Researcher: This site on the target, an ATP-binding protein, sets a strand edge that needs hydrogen-bond partners beside a greasy helical face fringed with arginines. How does a minibinder cover both?

Target sequence: MTKVLYGQEHLASFDTTRAVQLRLLDGPLDLAWKHSSMTSDFIAEMIALRFRPSKRRYNQVRHDISYLTNELIENAIKFRASGEIAIEAVAEGDNFKMRVSNFVDRETAIKFQQLLSNITQGDPSDLLIQQIEASAATIGSGSGLGLLTLMSDYQADLAWLFEEDSPRNRAKLETYAAMPISPS

Starting binder: RKLRAVMMEYKNGKFLPAFEVTFNVDDDDDDDDDDDELVAEAFDAFRALFRKLKASVDDDVTVVAVLSEED

Backbone model:
Amino acid sequence: MTKVLYGQEHLASFDTTRAVQLRLLDGPLDLAWKHSSMTSDFIAEMIALRFRPSKRRYNQVRHDISYLTNELIENAIKFRASGEIAIEAVAEGDNFKMRVSNFVDRETAIKFQQLLSNITQGDPSDLLIQQIEASAATIGSGSGLGLLTLMSDYQADLAWLFEEDSPRNRAKLETYAAMPISPS
Amino acid sequence: RKLRAVMMEYKNGKFLPAFEVTFNVDDDDDDDDDDDELVAEAFDAFRALFRKLKASVDDDVTVVAVLSEED
């Protein structure tokens, strides 16, 4: 029942009518998720198809979306508690929007919320430099650097919504992203 | 028009779904050849993903994909 939000609150609005929707189910095909890049490349391809009249725009959109989706999907898989991962992605005008929903256990949620508190307070470019210089292997590993890179270098707006699932000692995490895409 | 792909593992006499994709094509009044090409290219992308997935599992794992178009 308790909800905690990090990042840009306005991102929690999302129209799924034209979205590519994926569900990664709890099942025996664990090899499908060894490399998040297969899923991210597929999402990027599906979104970029609508831009194919311009080969340059198609390639640029596919590249940028693949990078963004890979970072978010890697986090969802890395922090996954039991349950499905739901991914919704759409291009709306000149913006790409994405939502990833997954479950995390309570200990992981606390650690990730500490990270999010650090990286959402301040200038992403400054924080990225600080994280690189700190060389922290545990707290800032991959997840923190990747997220700061998205906000700093890709002009991505990010938001995270945690909803406590106390009966199962876990939280539902919804990750929202919006990123500008090249104009036609 | 709604494109759907489900990839399943066959185990113990049952197909168990593991991955599901849904993609909505715009259903405005202009139902021309461009929509058909988009659908065909979307199915090609589904098949390419399936080939990569199938190549990544053990030889004794049976994986199938069902692709369909729904309204």

Modeller: Its second strand pairs with target Gln21, Arg23 and Leu25, while its helix lies across target Met38, Phe42, Met46 and Leu49. All structures and binding effects here come from computation, not measurement.

Researcher: Evaluate the binder mutant Ala45 to Pro with Lys52 to Tyr: better, worse or equivalent?

Modeller: A far worse binder, by prediction. Binder Ala45 rests on target Phe42 and binder Lys52 on target Met38, but the mutant cannot be placed reliably. Proline lacks an amide hydrogen and may disrupt the helix, though tyrosine could contribute too.

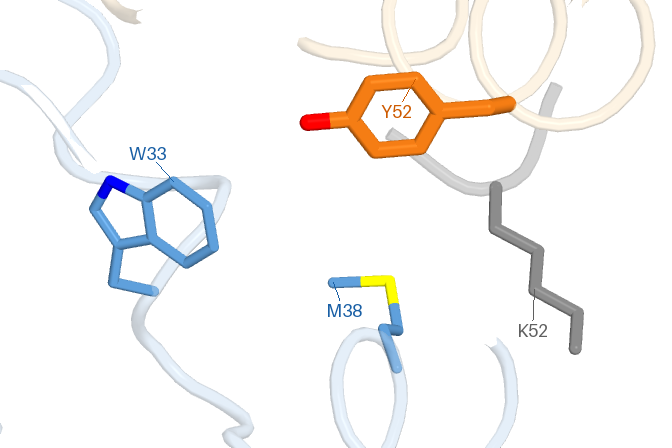
Lys52 to Tyr, overlaid on the earlier pose, with the old side chain gray, the new orange, and target Trp33 and Met38 blue. These views use one predicted model apiece and draw its polar contacts as dashes; the text follows the consensus of the predictions, so the two can differ.

Researcher: What do Asp34 to Lys and Val57 to Lys do to affinity?

Modeller: They reduce predicted affinity. Binder Asp34 grazes target Arg52, while its replacement makes no lasting contact, and binder Glu37 loses its salt bridge to that arginine. Loop position 57 still meets target Leu31. Positive charge may suit neither the arginine nor the leucine.

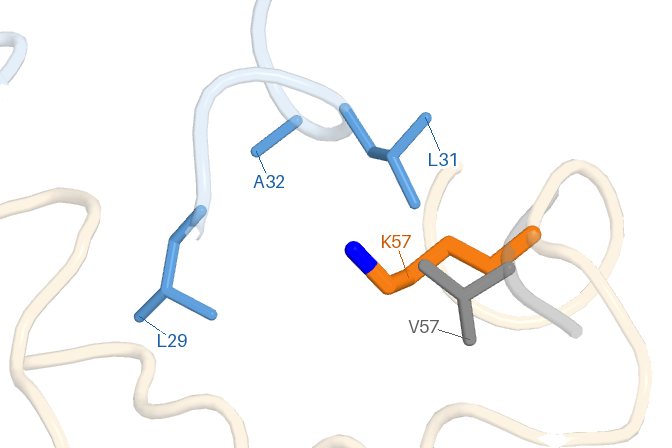
Val57 to Lys, with target Leu29, Leu31 and Ala32.

Researcher: Is the mutant with Glu20 to Leu and Asn24 to Val a weaker or stronger partner?

Modeller: Weaker, the prediction suggests. Binder Leu20 keeps the backbone pairing with target Arg23 and touches target Leu25, but forfeits the salt bridge to that arginine. Binder Val24 trades hydrogen bonds with target Thr17 and Arg50 for contact with target Arg18. The new packing apparently fails to repay the polar losses.

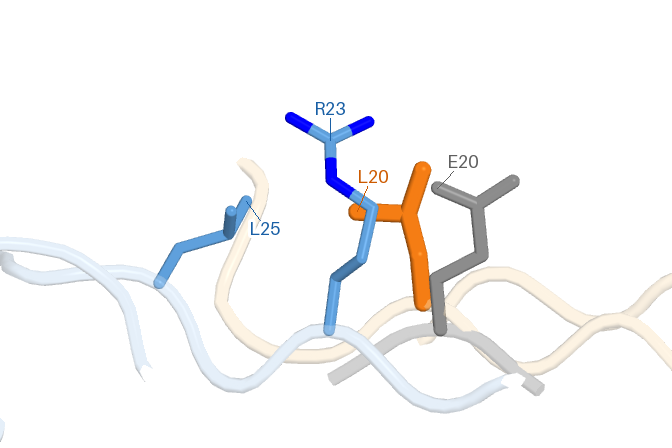
Glu20 to Leu, with target Arg23 and Leu25.

Researcher: Would you expect Ala18 to Gln with Ala42 to Glu to loosen the binder's hold?

Modeller: No, the modelled hold is about unchanged. Binder Gln18, on the pairing strand, adds a hydrogen bond to the backbone of target Leu29, and binder Glu42, on the helix, forms a salt bridge with target Arg50. Packing against target Val20, Leu25 and Pro28 is lost elsewhere, perhaps cancelling the gains.

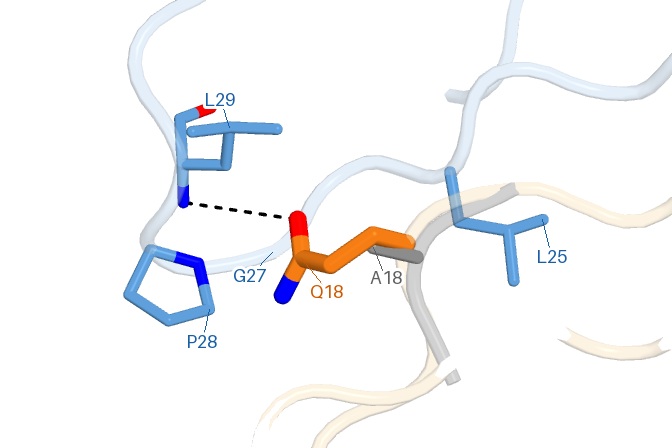
Ala18 to Gln, with target Leu25, Pro28 and Leu29.

Researcher: Is Asn24 to Gln with Phe46 to Tyr predicted to strengthen or weaken binding?

Modeller: Predicted to weaken it. Binder Gln24 loses asparagine's hydrogen bonds and only brushes target Thr17 and Ala19. Binder Tyr46 still lies against target Phe42, but its hydroxyl may fit poorly in such nonpolar surroundings. Either replacement could be responsible.

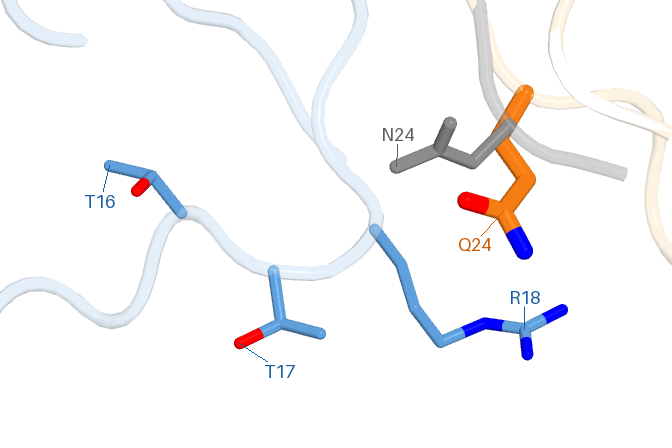
Asn24 to Gln, with target Thr16, Thr17 and Arg18.

Researcher: Evaluate Leu49 to His with Ala65 to Val: better, worse or equivalent?

Modeller: A far better binder, as computed, and both replacements enter the running best. Binder His49 sits on target Met38 and Phe42, as leucine does, while binder Val65, on the third strand, makes no sustained target contact, just like alanine. Elsewhere, binder Ser56 gains a hydrogen bond to target His35, and packing contacts come and go. Valine favors strands and might steady the fold, but the contacts do not explain so large a gain.

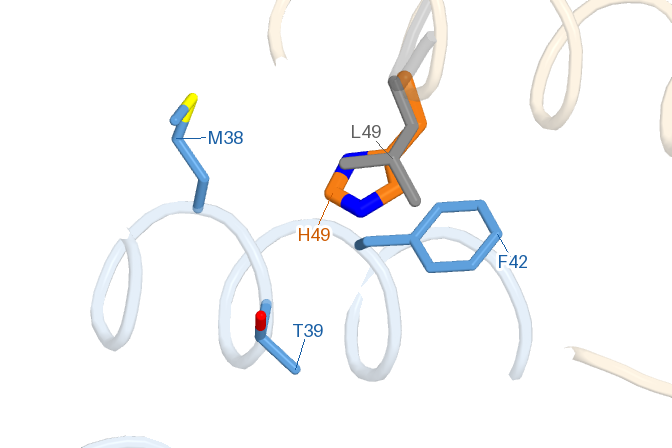
Leu49 to His, with target Met38, Thr39 and Phe42.

Researcher: What do Phe19 to Tyr and Phe46 to Met do to affinity?

Modeller: They raise predicted affinity, and both join the running best. Binder Tyr19 keeps the ring's contacts with target Leu22 and Leu24 and adds a hydrogen bond to target Thr39. Binder Met46, like the phenylalanine it replaces, touches target Phe42 and the target's own Met46. A hydroxyl with a partner and a more flexible nonpolar chain could each help.

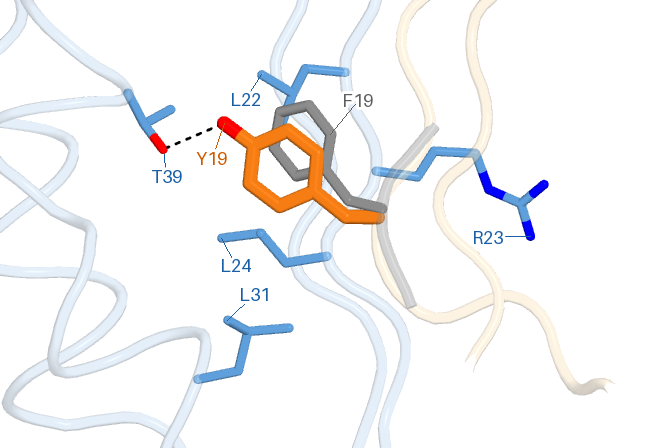
Phe19 to Tyr, with target Leu22, Leu24 and Thr39.

Researcher: Is the mutant with Thr22 to Glu and Glu41 to Leu a weaker or stronger partner?

Modeller: Far weaker, it appears from the prediction. The binder adopts another pose, losing both the backbone pairing of its Thr22 with target Gln21 and the salt bridge from its Glu41 to target Arg52. Neither new residue holds a target contact, and this mutant alone cannot separate their effects.

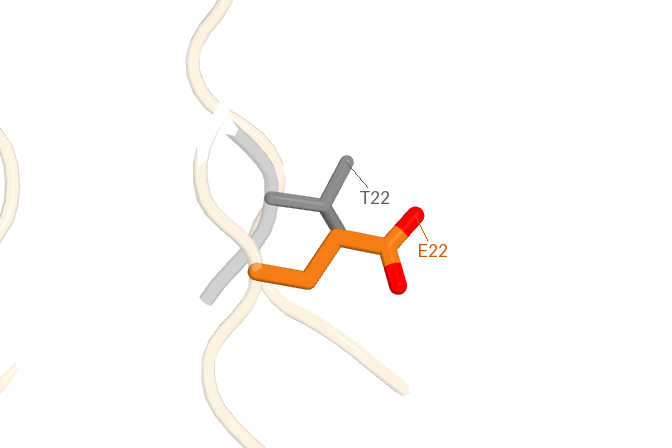
Thr22 to Glu, with the old binder overlaid on the new pose and no target residue near enough to draw.

Researcher: Would you expect Leu16 to Val with Thr22 to Glu to loosen the hold?

Modeller: Yes, the modelled hold loosens greatly. Binder position 16 has no stable target contact before or after, but again the pose changes and the pairing with target Gln21 disappears. Thr22 to Glu is the shared suspect: threonine, branched at its beta carbon, probably supports the strand better than glutamate.

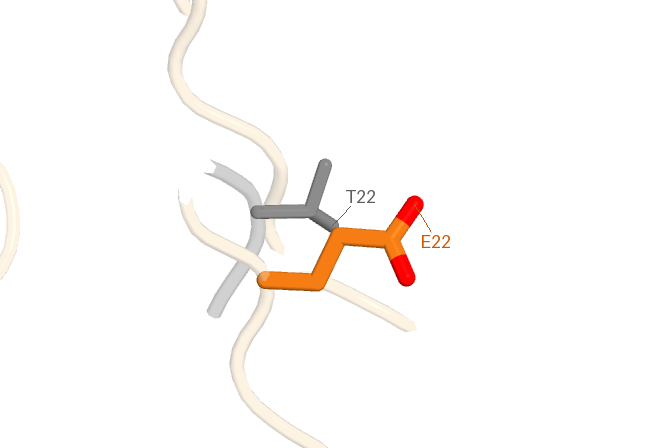
Thr22 to Glu, with the old binder superimposed on this mutant's pose and no target residue within drawing range.

Researcher: Is Val21 to Ala with Asp26 to Glu predicted to strengthen or weaken binding?

Modeller: Predicted to weaken it sharply. Binder Val21 touches target Leu22 and Phe42, linking the target's strand and helix. Alanine keeps neither contact, and the binder sits differently. Binder loop position 26 has no regular partner either way, so the lost nonpolar bulk is the likelier cause.

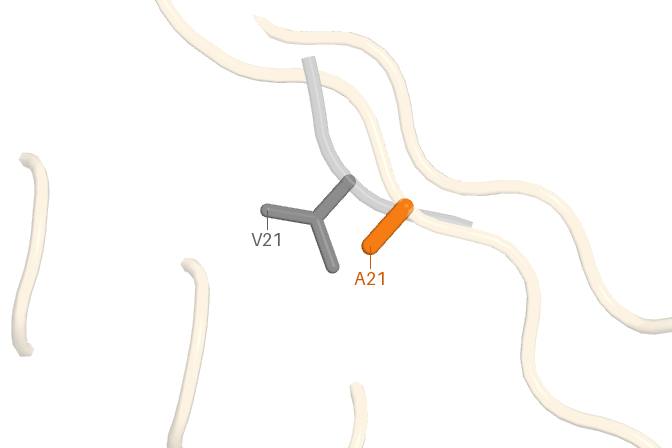
Val21 to Ala, with the old binder overlaid on the new pose and no target residue close enough to show.

Researcher: Evaluate Asn24 to Ile with Glu41 to Leu: better, worse or equivalent?

Modeller: About equivalent, by prediction. In the running best, binder Asn24 touches target Arg18 and pairs with target Ala19 through the backbone, and isoleucine keeps that pairing. Binder Leu41 gives up the salt bridge but lies against target Leu49 and Arg52. Leucine being tolerated here further implicates Thr22 to Glu in the earlier loss.

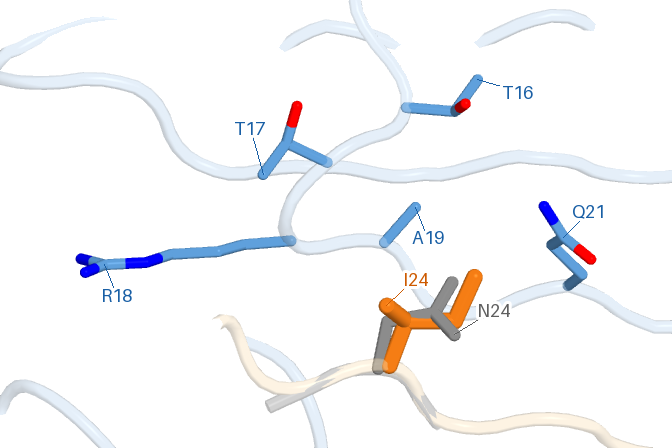
Asn24 to Ile, with target Thr17, Arg18 and Ala19.

Researcher: What do Lys11 to Ile and Glu41 to Leu do to affinity?

Modeller: They leave predicted affinity about where it is. Binder Ile11, on the first strand, reaches target Pro28, which lysine does not, and binder Leu41 again exchanges a salt bridge for packing on target Leu49 and Arg52. The added contacts may merely offset the lost charge pair.

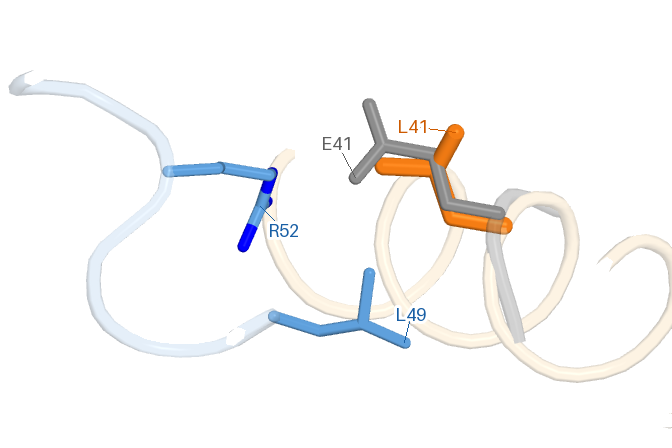
Glu41 to Leu, with target Leu49 and Arg52.

Researcher: Is the mutant with Asp26 to Glu and Arg47 to Ala a weaker or stronger partner?

Modeller: Apparently neither, as modelled. The longer binder Glu26 only skims target Thr17, Arg18 and Arg50, and binder helix position 47 has no steady partner with either side chain. This supports Val21 to Ala as the damaging replacement earlier.

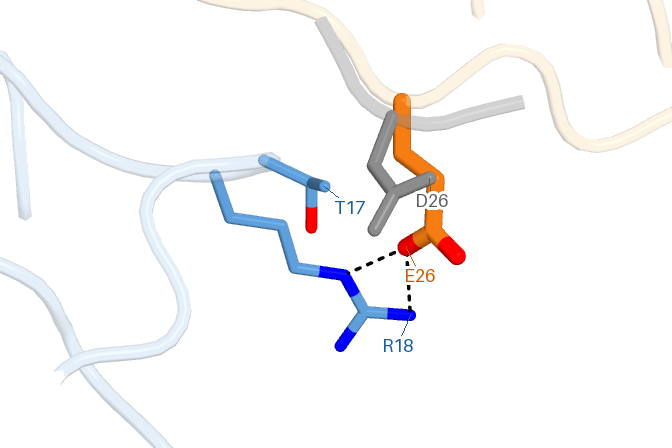
Asp26 to Glu, with target Thr17 and Arg18.

Researcher: Would you expect Phe23 to Val with Lys52 to Gln to loosen the hold?

Modeller: Yes, the computed hold loosens. Binder Val23 retains the ring's partners, target Val20 and Met46, and binder Gln52 settles on target Met38, which lysine hardly reaches. Despite some new packing elsewhere, binder Tyr19 loses its hydrogen bond to target Thr39, and the two chains' Met46 residues separate. The smaller valine may shift how the binder sits, though its effect is not isolated.

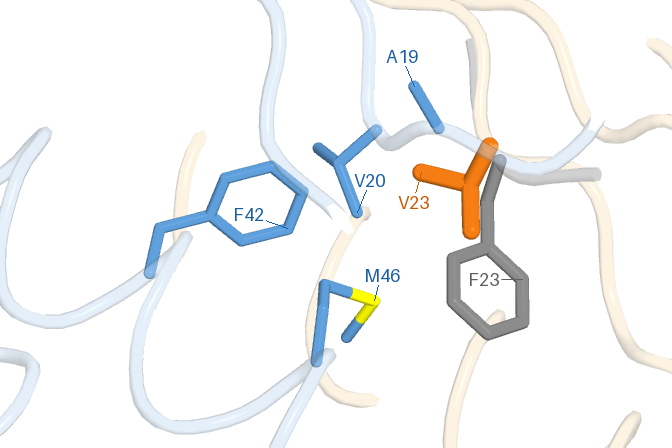
Phe23 to Val, with target Val20, Phe42 and Met46.

Researcher: Is Ala18 to Glu with Phe23 to Asn predicted to strengthen or weaken binding?

Modeller: Predicted to weaken it greatly. The pose changes, binder position 18 loses its backbone pairing with target Leu25, and binder position 23 leaves target Val20 and Met46. A small polar amide probably substitutes poorly for a ring on that greasy patch, although the new charge may also matter.

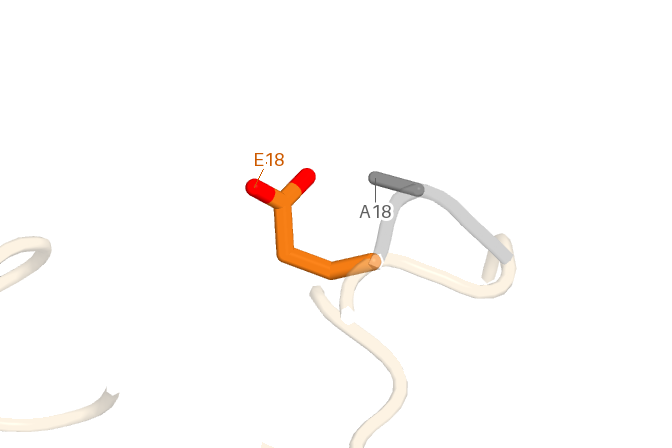
Ala18 to Glu, with the old binder overlaid on the new pose and no target residue near enough to draw.

Researcher: Which design is best overall?

Modeller: The one carrying Phe19 to Tyr, Phe46 to Met, Leu49 to His and Ala65 to Val. It is predicted to bind far better than the start, with a confidently modelled interface.

Its sequence: RKLRAVMMEYKNGKFLPAYEVTFNVDDDDDDDDDDDELVAEAFDAMRAHFRKLKASVDDDVTVVVVLSEED

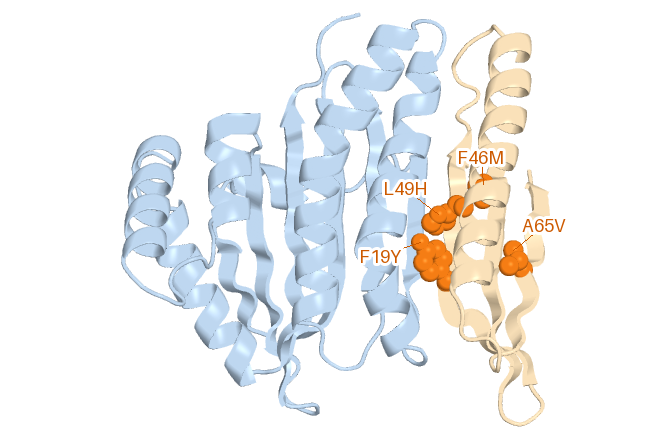
The final complex, with the target pale blue, the binder pale orange and the side chains that differ from the start as orange spheres.

Researcher: What does this target want from a binder?

Modeller: The predictions favor a binder strand whose positions 18, 20, 22 and 24 pair through the backbone with target Leu25, Arg23, Gln21 and Ala19. Along it, they favor glutamate at 20 for its salt bridge and threonine at 22, while 24 accepts asparagine or isoleucine in the improved design. Between these, binder Val21 and Phe23 supply nonpolar bulk, and binder Tyr19 adds a hydroxyl for target Thr39.

On the binder helix, the favored set has methionine at 46 and histidine at 49 over target Phe42, and serine at 56 beside target His35, with either glutamate or leucine at 41. Binder Val65 accompanies them, though the improvements come in pairs and no single replacement earns the credit.

The predictions argue against glutamate at binder position 22, smaller or polar side chains at 21 and 23, proline within the helix, and the lysine pair at 34 and 57. Extra contacts around the rim bring no clear predicted gain, so the strand pairing and the nonpolar packing beside it come first.